The target is glutaredoxin-1 from Trichuris, and the starting design is a 72-residue minibinder.

Target sequence: MSDAMSFVKKLISSKKVVVFTKRSCPYCANVVKVLSFYDLPEDNFEVIDLEDRPDYDAIMGSLKELTGARTVPRVFINEKSIGGSTDLDKIHKSGELGRMLEDLGLTS

Starting design: QRRRLRRRARLERLLRIFAEYYEYQARLERRAERRGPGRSARTGPRILRYFERYMEAQLERFLREEEEEEEQ

Modelled complex:
Amino acid sequence: MSDAMSFVKKLISSKKVVVFTKRSCPYCANVVKVLSFYDLPEDNFEVIDLEDRPDYDAIMGSLKELTGARTVPRVFINEKSIGGSTDLDKIHKSGELGRMLEDLGLTS
Amino acid sequence: QRRRLRRRARLERLLRIFAEYYEYQARLERRAERRGPGRSARTGPRILRYFERYMEAQLERFLREEEEEEEQ
Repeated sequence: MSDAMSFVKKLISSKKVVVFTKRSCPYCANVVKVLSFYDLPEDNFEVIDLEDRPDYDAIMGSLKELTGARTVPRVFINEKSIGGSTDLDKIHKSGELGRMLEDLGLTS
Repeated sequence: QRRRLRRRARLERLLRIFAEYYEYQARLERRAERRGPGRSARTGPRILRYFERYMEAQLERFLREEEEEEEQ
């Protein structure tokens, strides 16, 4: 397992909700905004900022291998790939995201 | 004419981003008041810092684009 893949997998398992982002990316800001609605416990939410990392390409390659997509944002909940901004918006608007987070004990 | 419209659109977008930041800050304060002391830490402050960095990046972009247009 490459250093980048090991790092990515460790991050994905570190907290219940993990988002890989670039701080300058509007789609990433949208994902963070959507998740901010739920007021998640600090121990259960992590936002990874990949902007300006020298290992950015290696990290994105690992994310592509795991999810099929090489773009940010990449959202993981309970170690499962949710997708990007559009995917998160869809389940947020349907109420599925809220139910998922509640089932994990994160919203109350 | 066209340049002026583009500049206005960029400024309006930037101002909206700032407005959203301050709206979130106010929401975070209301949440903290409702929770009271002794509650476990929530992600709000970290999210606020993330949006702050996002705002800084967007301001930097706006200023760079203003300089580029002035050079033309």

All structures and outcomes here are computed predictions of the binding interface, not measurements.

The binder rests on the target through two helices and their connecting loop. Helix 1 offers mostly polar side chains to the target's Lys33, Ser36 and Asp39, and the loop runs beside target residues 39 to 42. Helix 2 lays Ile47, Tyr50, Phe51 and Tyr54 across the target helix bearing Ala29 and Val32 and the neighbouring strands and loop.

## Design 1: Tyr50Trp

The binder's Tyr50 hydrogen-bonds to the target's Thr21 and lies against Arg23, Val32 and Val47. For the Tyr50Trp variant, the predicted strength of binding persists, and the starting design stays.

Tryptophan keeps those contacts and also reaches the target's Cys28 and Ala29. The site seems to accept a larger aromatic hydrogen-bond donor without rewarding the extra bulk.

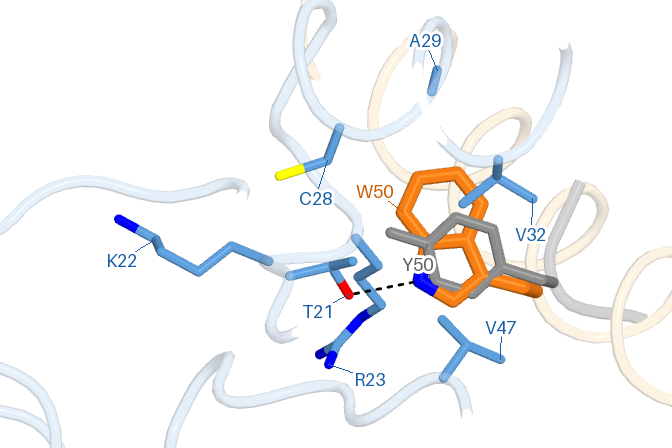
Tyr50Trp near the target's Thr21, Val32 and Val47, with the old side chain gray, the new one orange and target residues blue. Throughout, dashed lines are the polar contacts of just the one model drawn; the text counts only contacts that most of the models share.

## Design 2: Arg42Tyr + Phe51Met + Tyr54Arg

The binder's Arg42 hydrogen-bonds to the backbone of the target's Asp39 and touches Pro41. Phe51 covers the target's Val32 and Lys33, and Tyr54 covers Ser24, Pro26 and Ala29. The computed call is far worse, and the set is dropped.

No reliable pose emerges. Putting a charge on the largely nonpolar Pro26 and Ala29 surface may hurt, but the three mutations cannot be separated.

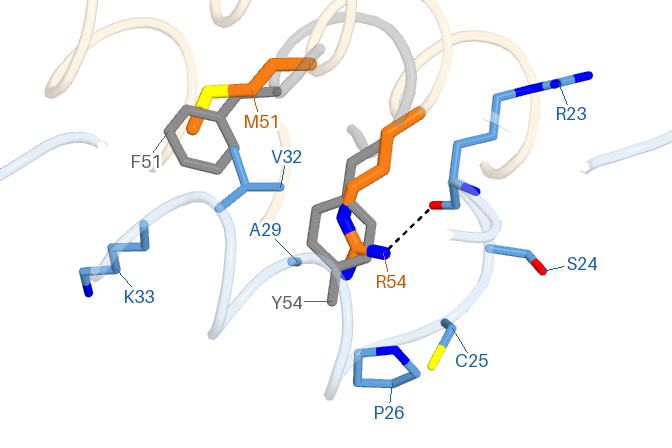
Tyr54Arg and Phe51Met near the target's Pro26, Ala29 and Val32.

## Design 3: Arg31Gln + Ala41Glu + Phe51Leu

Arg31 forms a salt bridge with the target's Asp39 and hydrogen-bonds to the backbone of Ser36 and Phe37. Ala41 pairs its backbone with the target's Glu42, and Phe51 covers Val32 and Lys33. Under these mutations, the modelled interface becomes neither stronger nor weaker, and none is kept.

Gln31 only grazes the target's Asp39, Leu51 retains just Lys33, and Glu41 preserves the backbone bond. Arg31's polar network appears dispensable here, perhaps because water competes for such bonds.

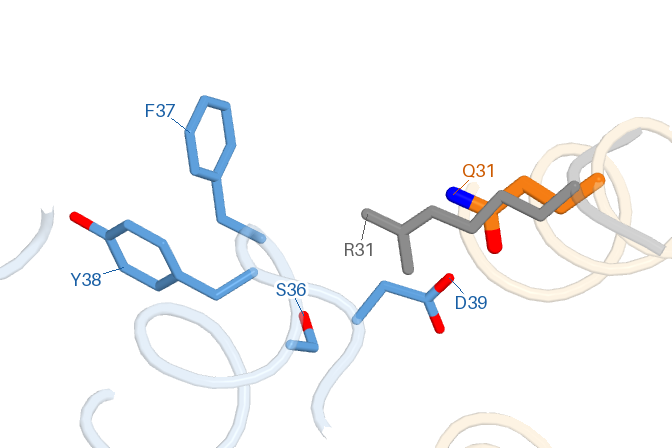
Arg31Gln near the target's Ser36, Phe37 and Asp39.

## Design 4: Tyr50Asn

Tyr50 spans the target's Thr21, Arg23, Val32 and Val47. Introduced into the best design so far, Tyr50Asn produces a large predicted loss in binding and is discarded.

The binder can no longer be placed with confidence. Asparagine can hydrogen-bond, but probably lacks the reach and nonpolar surface that tyrosine and tryptophan bring to the two valines.

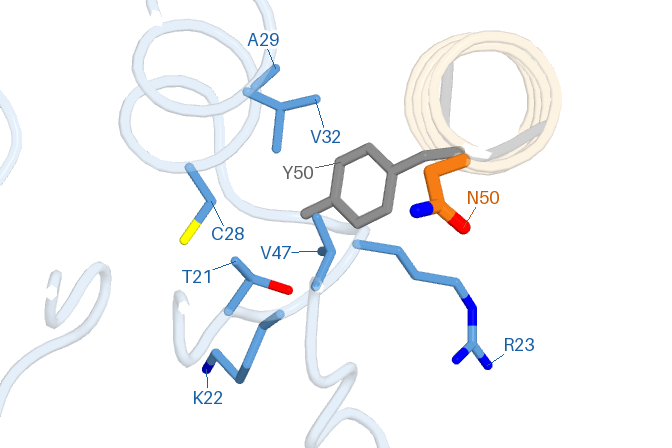
Tyr50Asn near the target's Thr21, Val32 and Val47.

## Design 5: Gln25Lys

Gln25, on the binder's first helix, has no lasting target contact. With Gln25Lys, the binder is predicted to bind about as tightly, so glutamine stays.

Lysine finds no partner either, which likely explains why the added charge matters little.

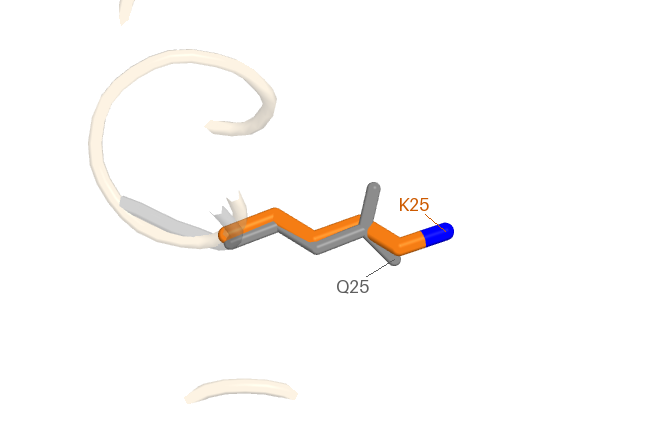
Gln25Lys, with no target residue close enough to be drawn.

## Design 6: Arg35Lys + Arg42Ile + Arg46Tyr

Arg35 forms a salt bridge with the target's Asp39, whose backbone Arg42 binds. Arg46 pairs with the target's Glu46 and the backbone of Phe45, close to the like-charged Lys15. Together, the mutations worsen predicted binding and are dropped.

Lys35 and Ile42 both let go of the target's Asp39, Tyr46 shifts to Val47, and the backbone bond from the binder's Ala41 disappears. A loosened loop is a plausible cause.

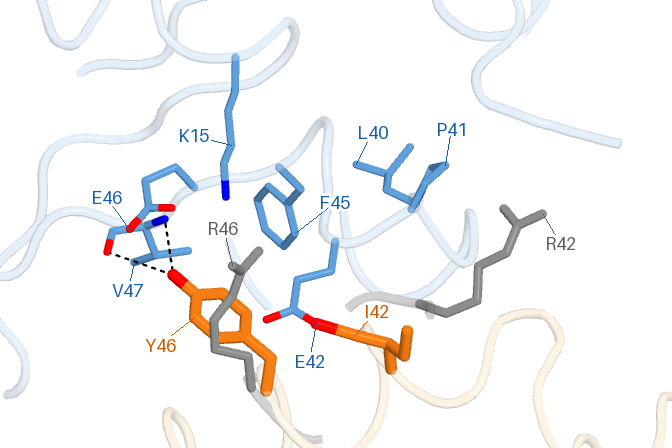
Arg46Tyr and Arg42Ile near the target's Glu42, Glu46 and Val47.

## Design 7: Arg39Ser + Arg46Lys

The binder's Arg39 sits in the loop without a steady partner, while Arg46 bonds to the target's Glu46 and Phe45 near Lys15. For this variant, the predicted strength of binding grows, and both mutations are carried forward.

Lys46 repeats arginine's interactions, Ser39 stays clear of the target, and the binder's Thr43 loses touch with Glu42. These contacts do not explain the gain.

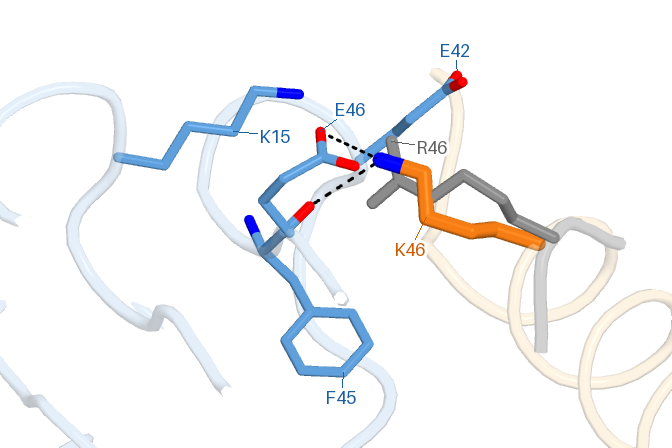
Arg46Lys near the target's Lys15, Phe45 and Glu46.

## Design 8: Tyr24Leu

The binder's Tyr24 leans on the target's Ser36. The computed call on Tyr24Leu is better, making this the best design so far.

Leucine hardly reaches Ser36, but the binder's Lys46 now rests against the target's Glu42 and Phe45, and Tyr50 against Ala29. Polar links from the binder's Glu20, Arg31 and Thr43 are lost. A smaller, helix-friendly side chain may let helix 2 settle more snugly.

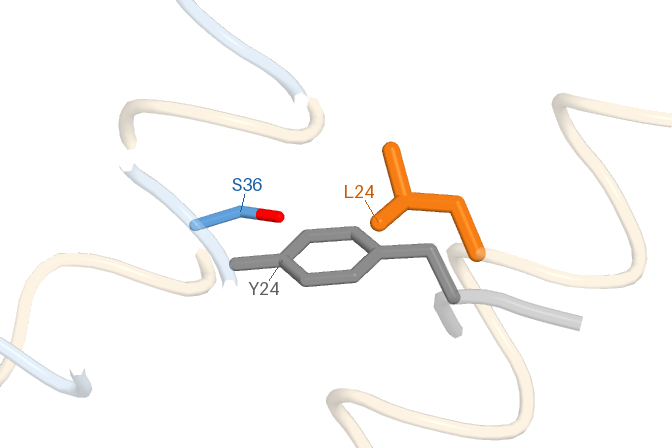
Tyr24Leu beside the target's Ser36.

## Design 9: Glu20Arg + Arg35Asn + Ala41Ile

Glu20 now only brushes the target's Lys33, Arg35 pairs with Asp39, and Ala41 bonds to the Glu42 backbone. Under these mutations, the interface is expected to become weaker, so they are dropped.

Arg20 has no steady contact, Asn35 trades the salt bridge for a neutral hydrogen bond, and Ile41 keeps the backbone pairing. Weaker attraction to the target's Asp39, or positive charge near Lys33, could be responsible.

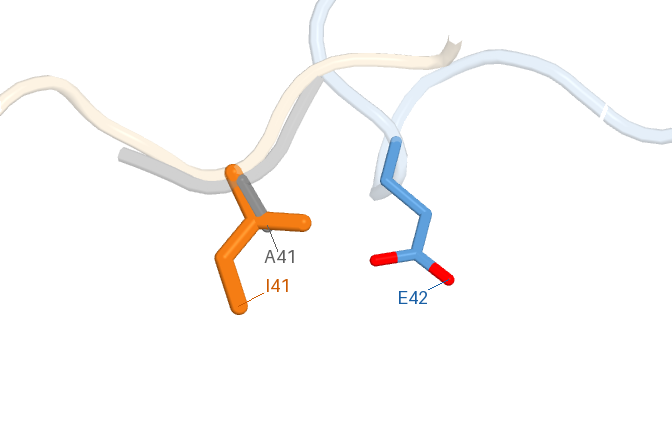
Ala41Ile beside the target's Glu42.

## Design 10: Lys46Pro + Phe51Ile + Tyr54Phe

Lys46 engages the target's Glu42, Phe45 and Glu46. Phe51 covers Ala29, Val32 and Lys33, and Tyr54 covers Ser24, Pro26 and Ala29. Introduced into the best design so far, the set produces a predicted loss in binding and is rejected.

Pro46 retains only the target's Glu42, and Ile51 loses steady contact. Phe54 keeps tyrosine's partners and adds Cys25, so suspicion falls more on the other two, whose side chains also suit helices less well.

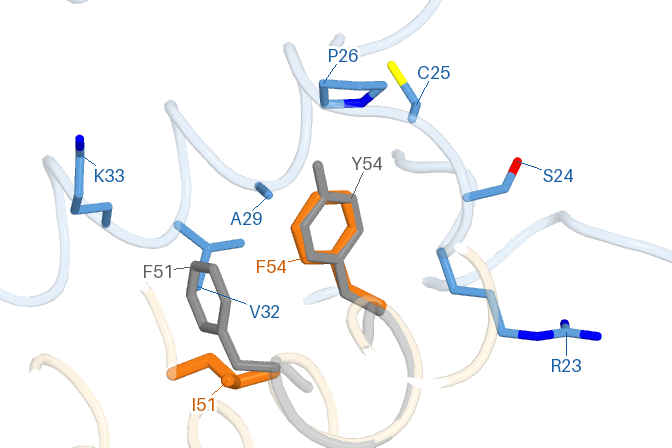
Tyr54Phe and Phe51Ile near the target's Pro26, Ala29 and Val32.

## Design 11: Arg42His + Tyr54Val

Arg42 holds the backbone of the target's Asp39, and Tyr54 lies over Ser24, Pro26 and Ala29. With both replaced, the modelled binder appears to bind less tightly, and neither mutation is kept.

His42 touches target residues 39 to 41 without the hydrogen bond, and Val54 reaches only Arg23. The binder's Ala57 and Gln58 also leave Ser24, suggesting that this end of helix 2 loses its seating.

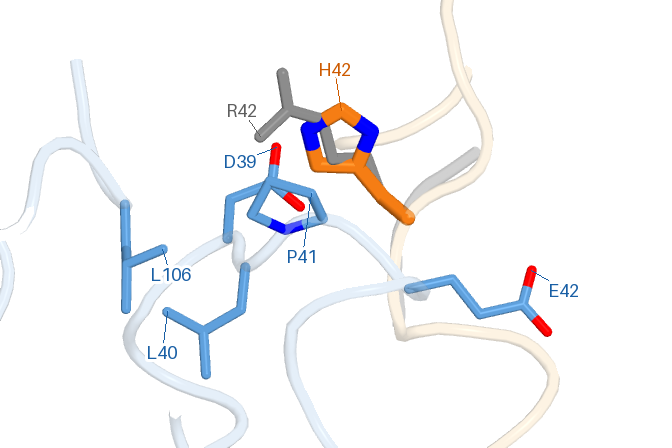
Arg42His near the target's Asp39, Leu40 and Pro41.

## Design 12: Ala41Leu + Ile47Asp

Ala41 pairs with the target's Glu42 backbone, and Ile47 nestles among Val32, Ser36 and Phe45. This combination greatly worsens predicted binding and is discarded.

Leu41 keeps the backbone bond. Asp47 loses the target's Phe45, while the binder's Lys46, Tyr50 and Phe51 shed neighbouring contacts. Burying a carboxylate against a nonpolar surface is the likelier cause, though it is not tested alone.

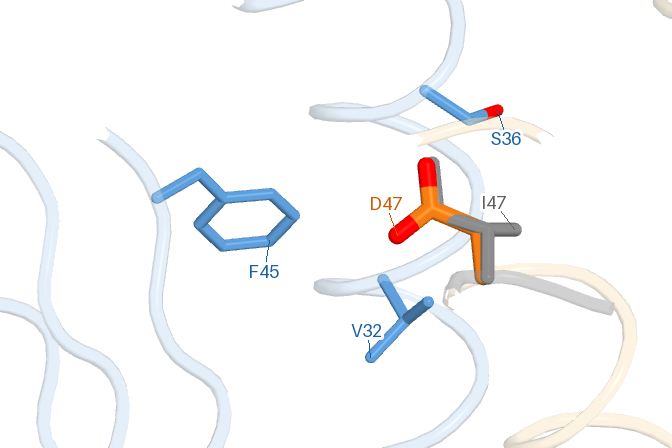
Ile47Asp near the target's Val32, Ser36 and Phe45.

## Design 13: Arg27Thr + Ala41Lys + Lys46Tyr

Arg27 hydrogen-bonds to the target's Ser36, Ala41 to the Glu42 backbone, and Lys46 forms the salt bridge with Glu46. For this variant, the predicted strength of binding holds roughly level, and the mutations are not adopted.

Thr27 loses contact and Lys41 keeps the backbone bond. Tyr46 lies against the target's Phe45 and Val47 and bonds to the latter's backbone, perhaps offsetting the lost salt bridge. This points suspicion in design 6 toward binder positions 35 and 42.

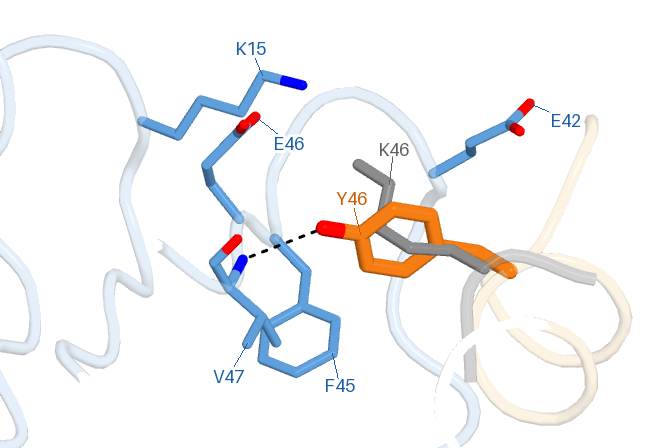
Lys46Tyr near the target's Phe45, Glu46 and Val47.

## Design 14: Arg27Tyr

Arg27 donates a hydrogen bond to the target's Ser36. The computed call on Arg27Tyr is no real difference, so arginine remains.

Tyrosine merely skims the target's Ser36 and Phe37. As design 13 suggests, that hydrogen bond seems to contribute little.

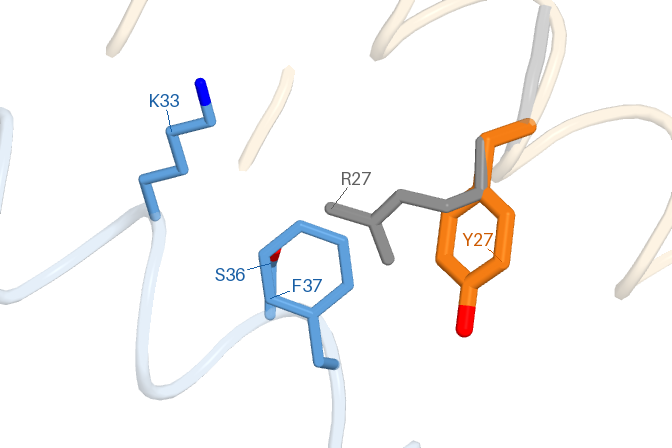
Arg27Tyr near the target's Ser36 and Phe37.

## Design 15: Arg53Ser + Tyr54Asp

Arg53 rests against the target's Arg23, and Tyr54 against Ser24, Pro26 and Ala29. Under these mutations, the predicted interface becomes much weaker, and both are dropped.

The prediction yields no dependable placement. Two short polar side chains probably leave this patch uncovered, and aspartate is a poor match for proline and alanine.

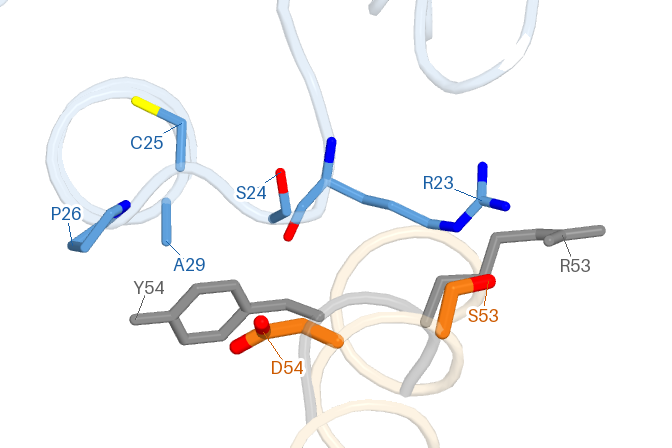
Tyr54Asp and Arg53Ser near the target's Arg23, Ser24 and Pro26.

## Design 16: Glu23Arg + Phe51Met + Ala57Ser

The binder's Glu23 has no steady target contact. Phe51 covers the target's Ala29, Val32 and Lys33, and Ala57 touches Ser24. Introduced into the best design so far, the set produces a predicted gain in binding, and all three are carried forward.

The binder's new Arg23 stays free, Met51 retains Ala29 and Val32, and Ser57 hydrogen-bonds to the backbone of the target's Arg23. Tyr50 gains bonds to the target's Thr21 and the Lys22 backbone. Better anchoring along this loop may explain the gain, but no single mutation can be credited.

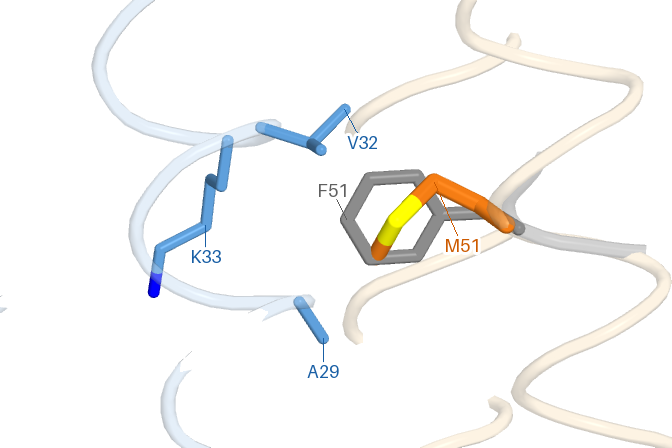
Phe51Met near the target's Ala29, Val32 and Lys33.

## Design 17: Arg42Leu + Tyr54Leu

Arg42 engages the target's Asp39 and Pro41, while Tyr54 covers Ser24, Pro26 and Ala29. With leucine at both positions, the binder is predicted to bind far less tightly, and the pair is rejected.

No convincing pose is found. Leucine offers neither arginine's hydrogen bond nor tyrosine's flat face, suggesting that nonpolar character alone is insufficient at one or both sites.

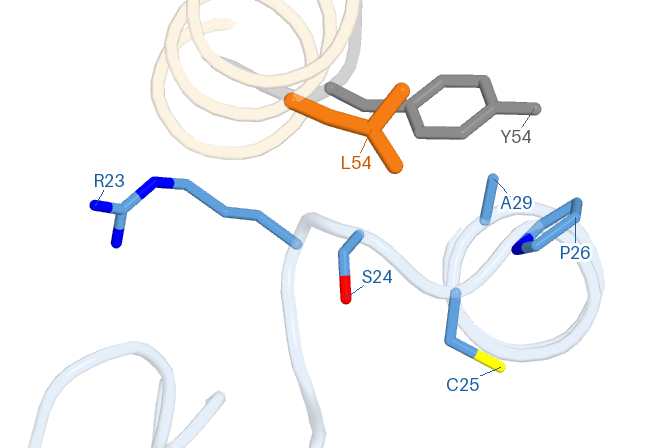
Tyr54Leu near the target's Ser24, Pro26 and Ala29.

## Design 18: Arg13Leu + Glu20Val + Tyr50Lys

Arg13 grazes the target's Pro26, and Glu20 has no steady partner. Tyr50 bonds to the target's Thr21 and Lys22 and covers Val32 and Val47. Together, these mutations sharply worsen predicted binding and are discarded.

The binder's position becomes uncertain. Given design 4, the likeliest cause is losing Tyr50's ring, here to a charged side chain among nonpolar neighbours.

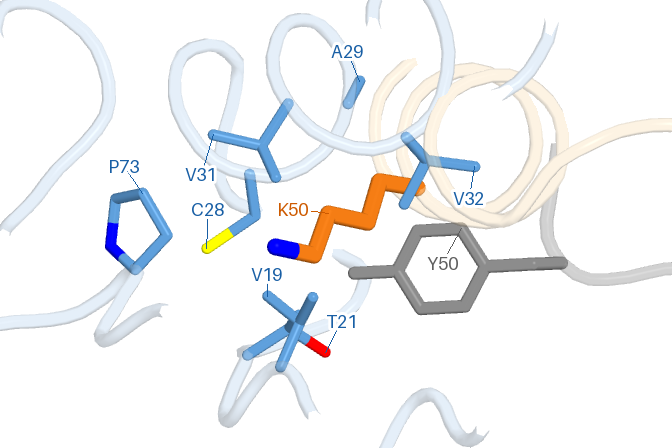
Tyr50Lys laid onto the earlier design's pose, near the target's Thr21, Ala29 and Val32.

## Design 19: Glu20Ala

Glu20 began in a salt bridge with the target's Lys33 but now lacks a lasting contact. For the Glu20Ala variant, the predicted strength of binding is about unchanged, so glutamate stays.

Alanine is likewise out of contact, while the binder's Met51 picks up Lys33. There is apparently little left to lose here.

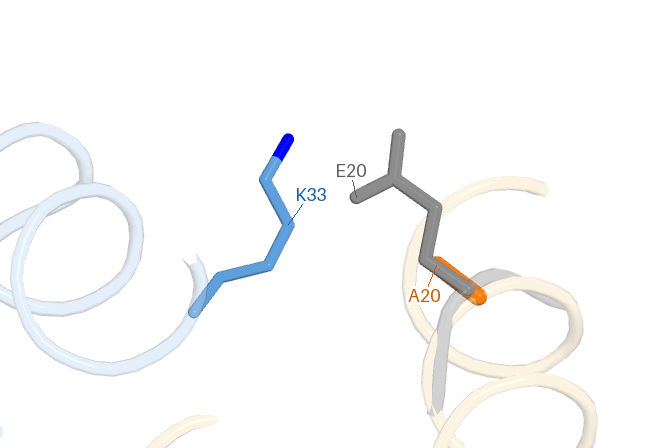
Glu20Ala near the target's Lys33.

## The best design and what the target favors

The best overall is design 16, carrying Glu23Arg + Tyr24Leu + Arg39Ser + Arg46Lys + Phe51Met + Ala57Ser. Its interface is confidently modelled, and its predicted binding is far better than the start's.

Final design: QRRRLRRRARLERLLRIFAEYYRLQARLERRAERRGPGSSARTGPKILRYMERYMESQLERFLREEEEEEEQ

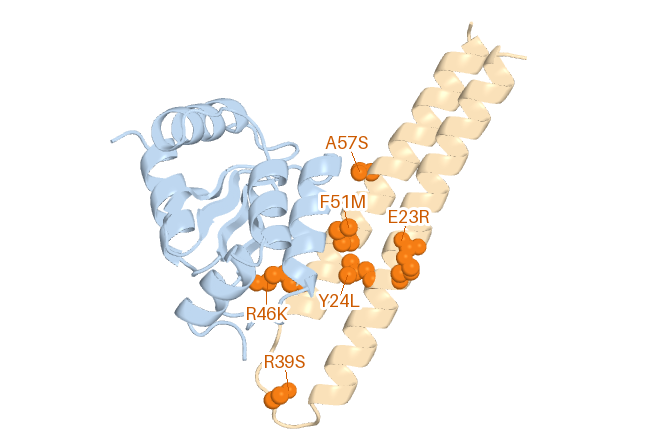
The final complex, with the target pale blue, the binder pale orange and side chains that differ from the start as orange spheres.

The predictions favor an interface carried by helix 2. The clearest requirement is a large aromatic at binder position 50, tyrosine or tryptophan, over the target's Thr21, Val32 and Val47. They also favor nonpolar isoleucine at 47 and an aromatic at 54 over Pro26 and Ala29, though neither position is mutated alone. Methionine at 51 and serine at 57, bonded to the target's Arg23 backbone, belong to the best combination.

Around the binder's loop, the predictions favor keeping Arg35 and Arg42 against the target's Asp39, again on evidence from combined mutations. Position 41 bonds through its backbone with varied side chains, and 46 accepts lysine or tyrosine. On helix 1, leucine is preferred to tyrosine at 24, while 20, 25, 27 and 31 tolerate the right replacements. The main things to avoid are charged or small polar side chains at 47, 50 and 54, and probably proline at 46.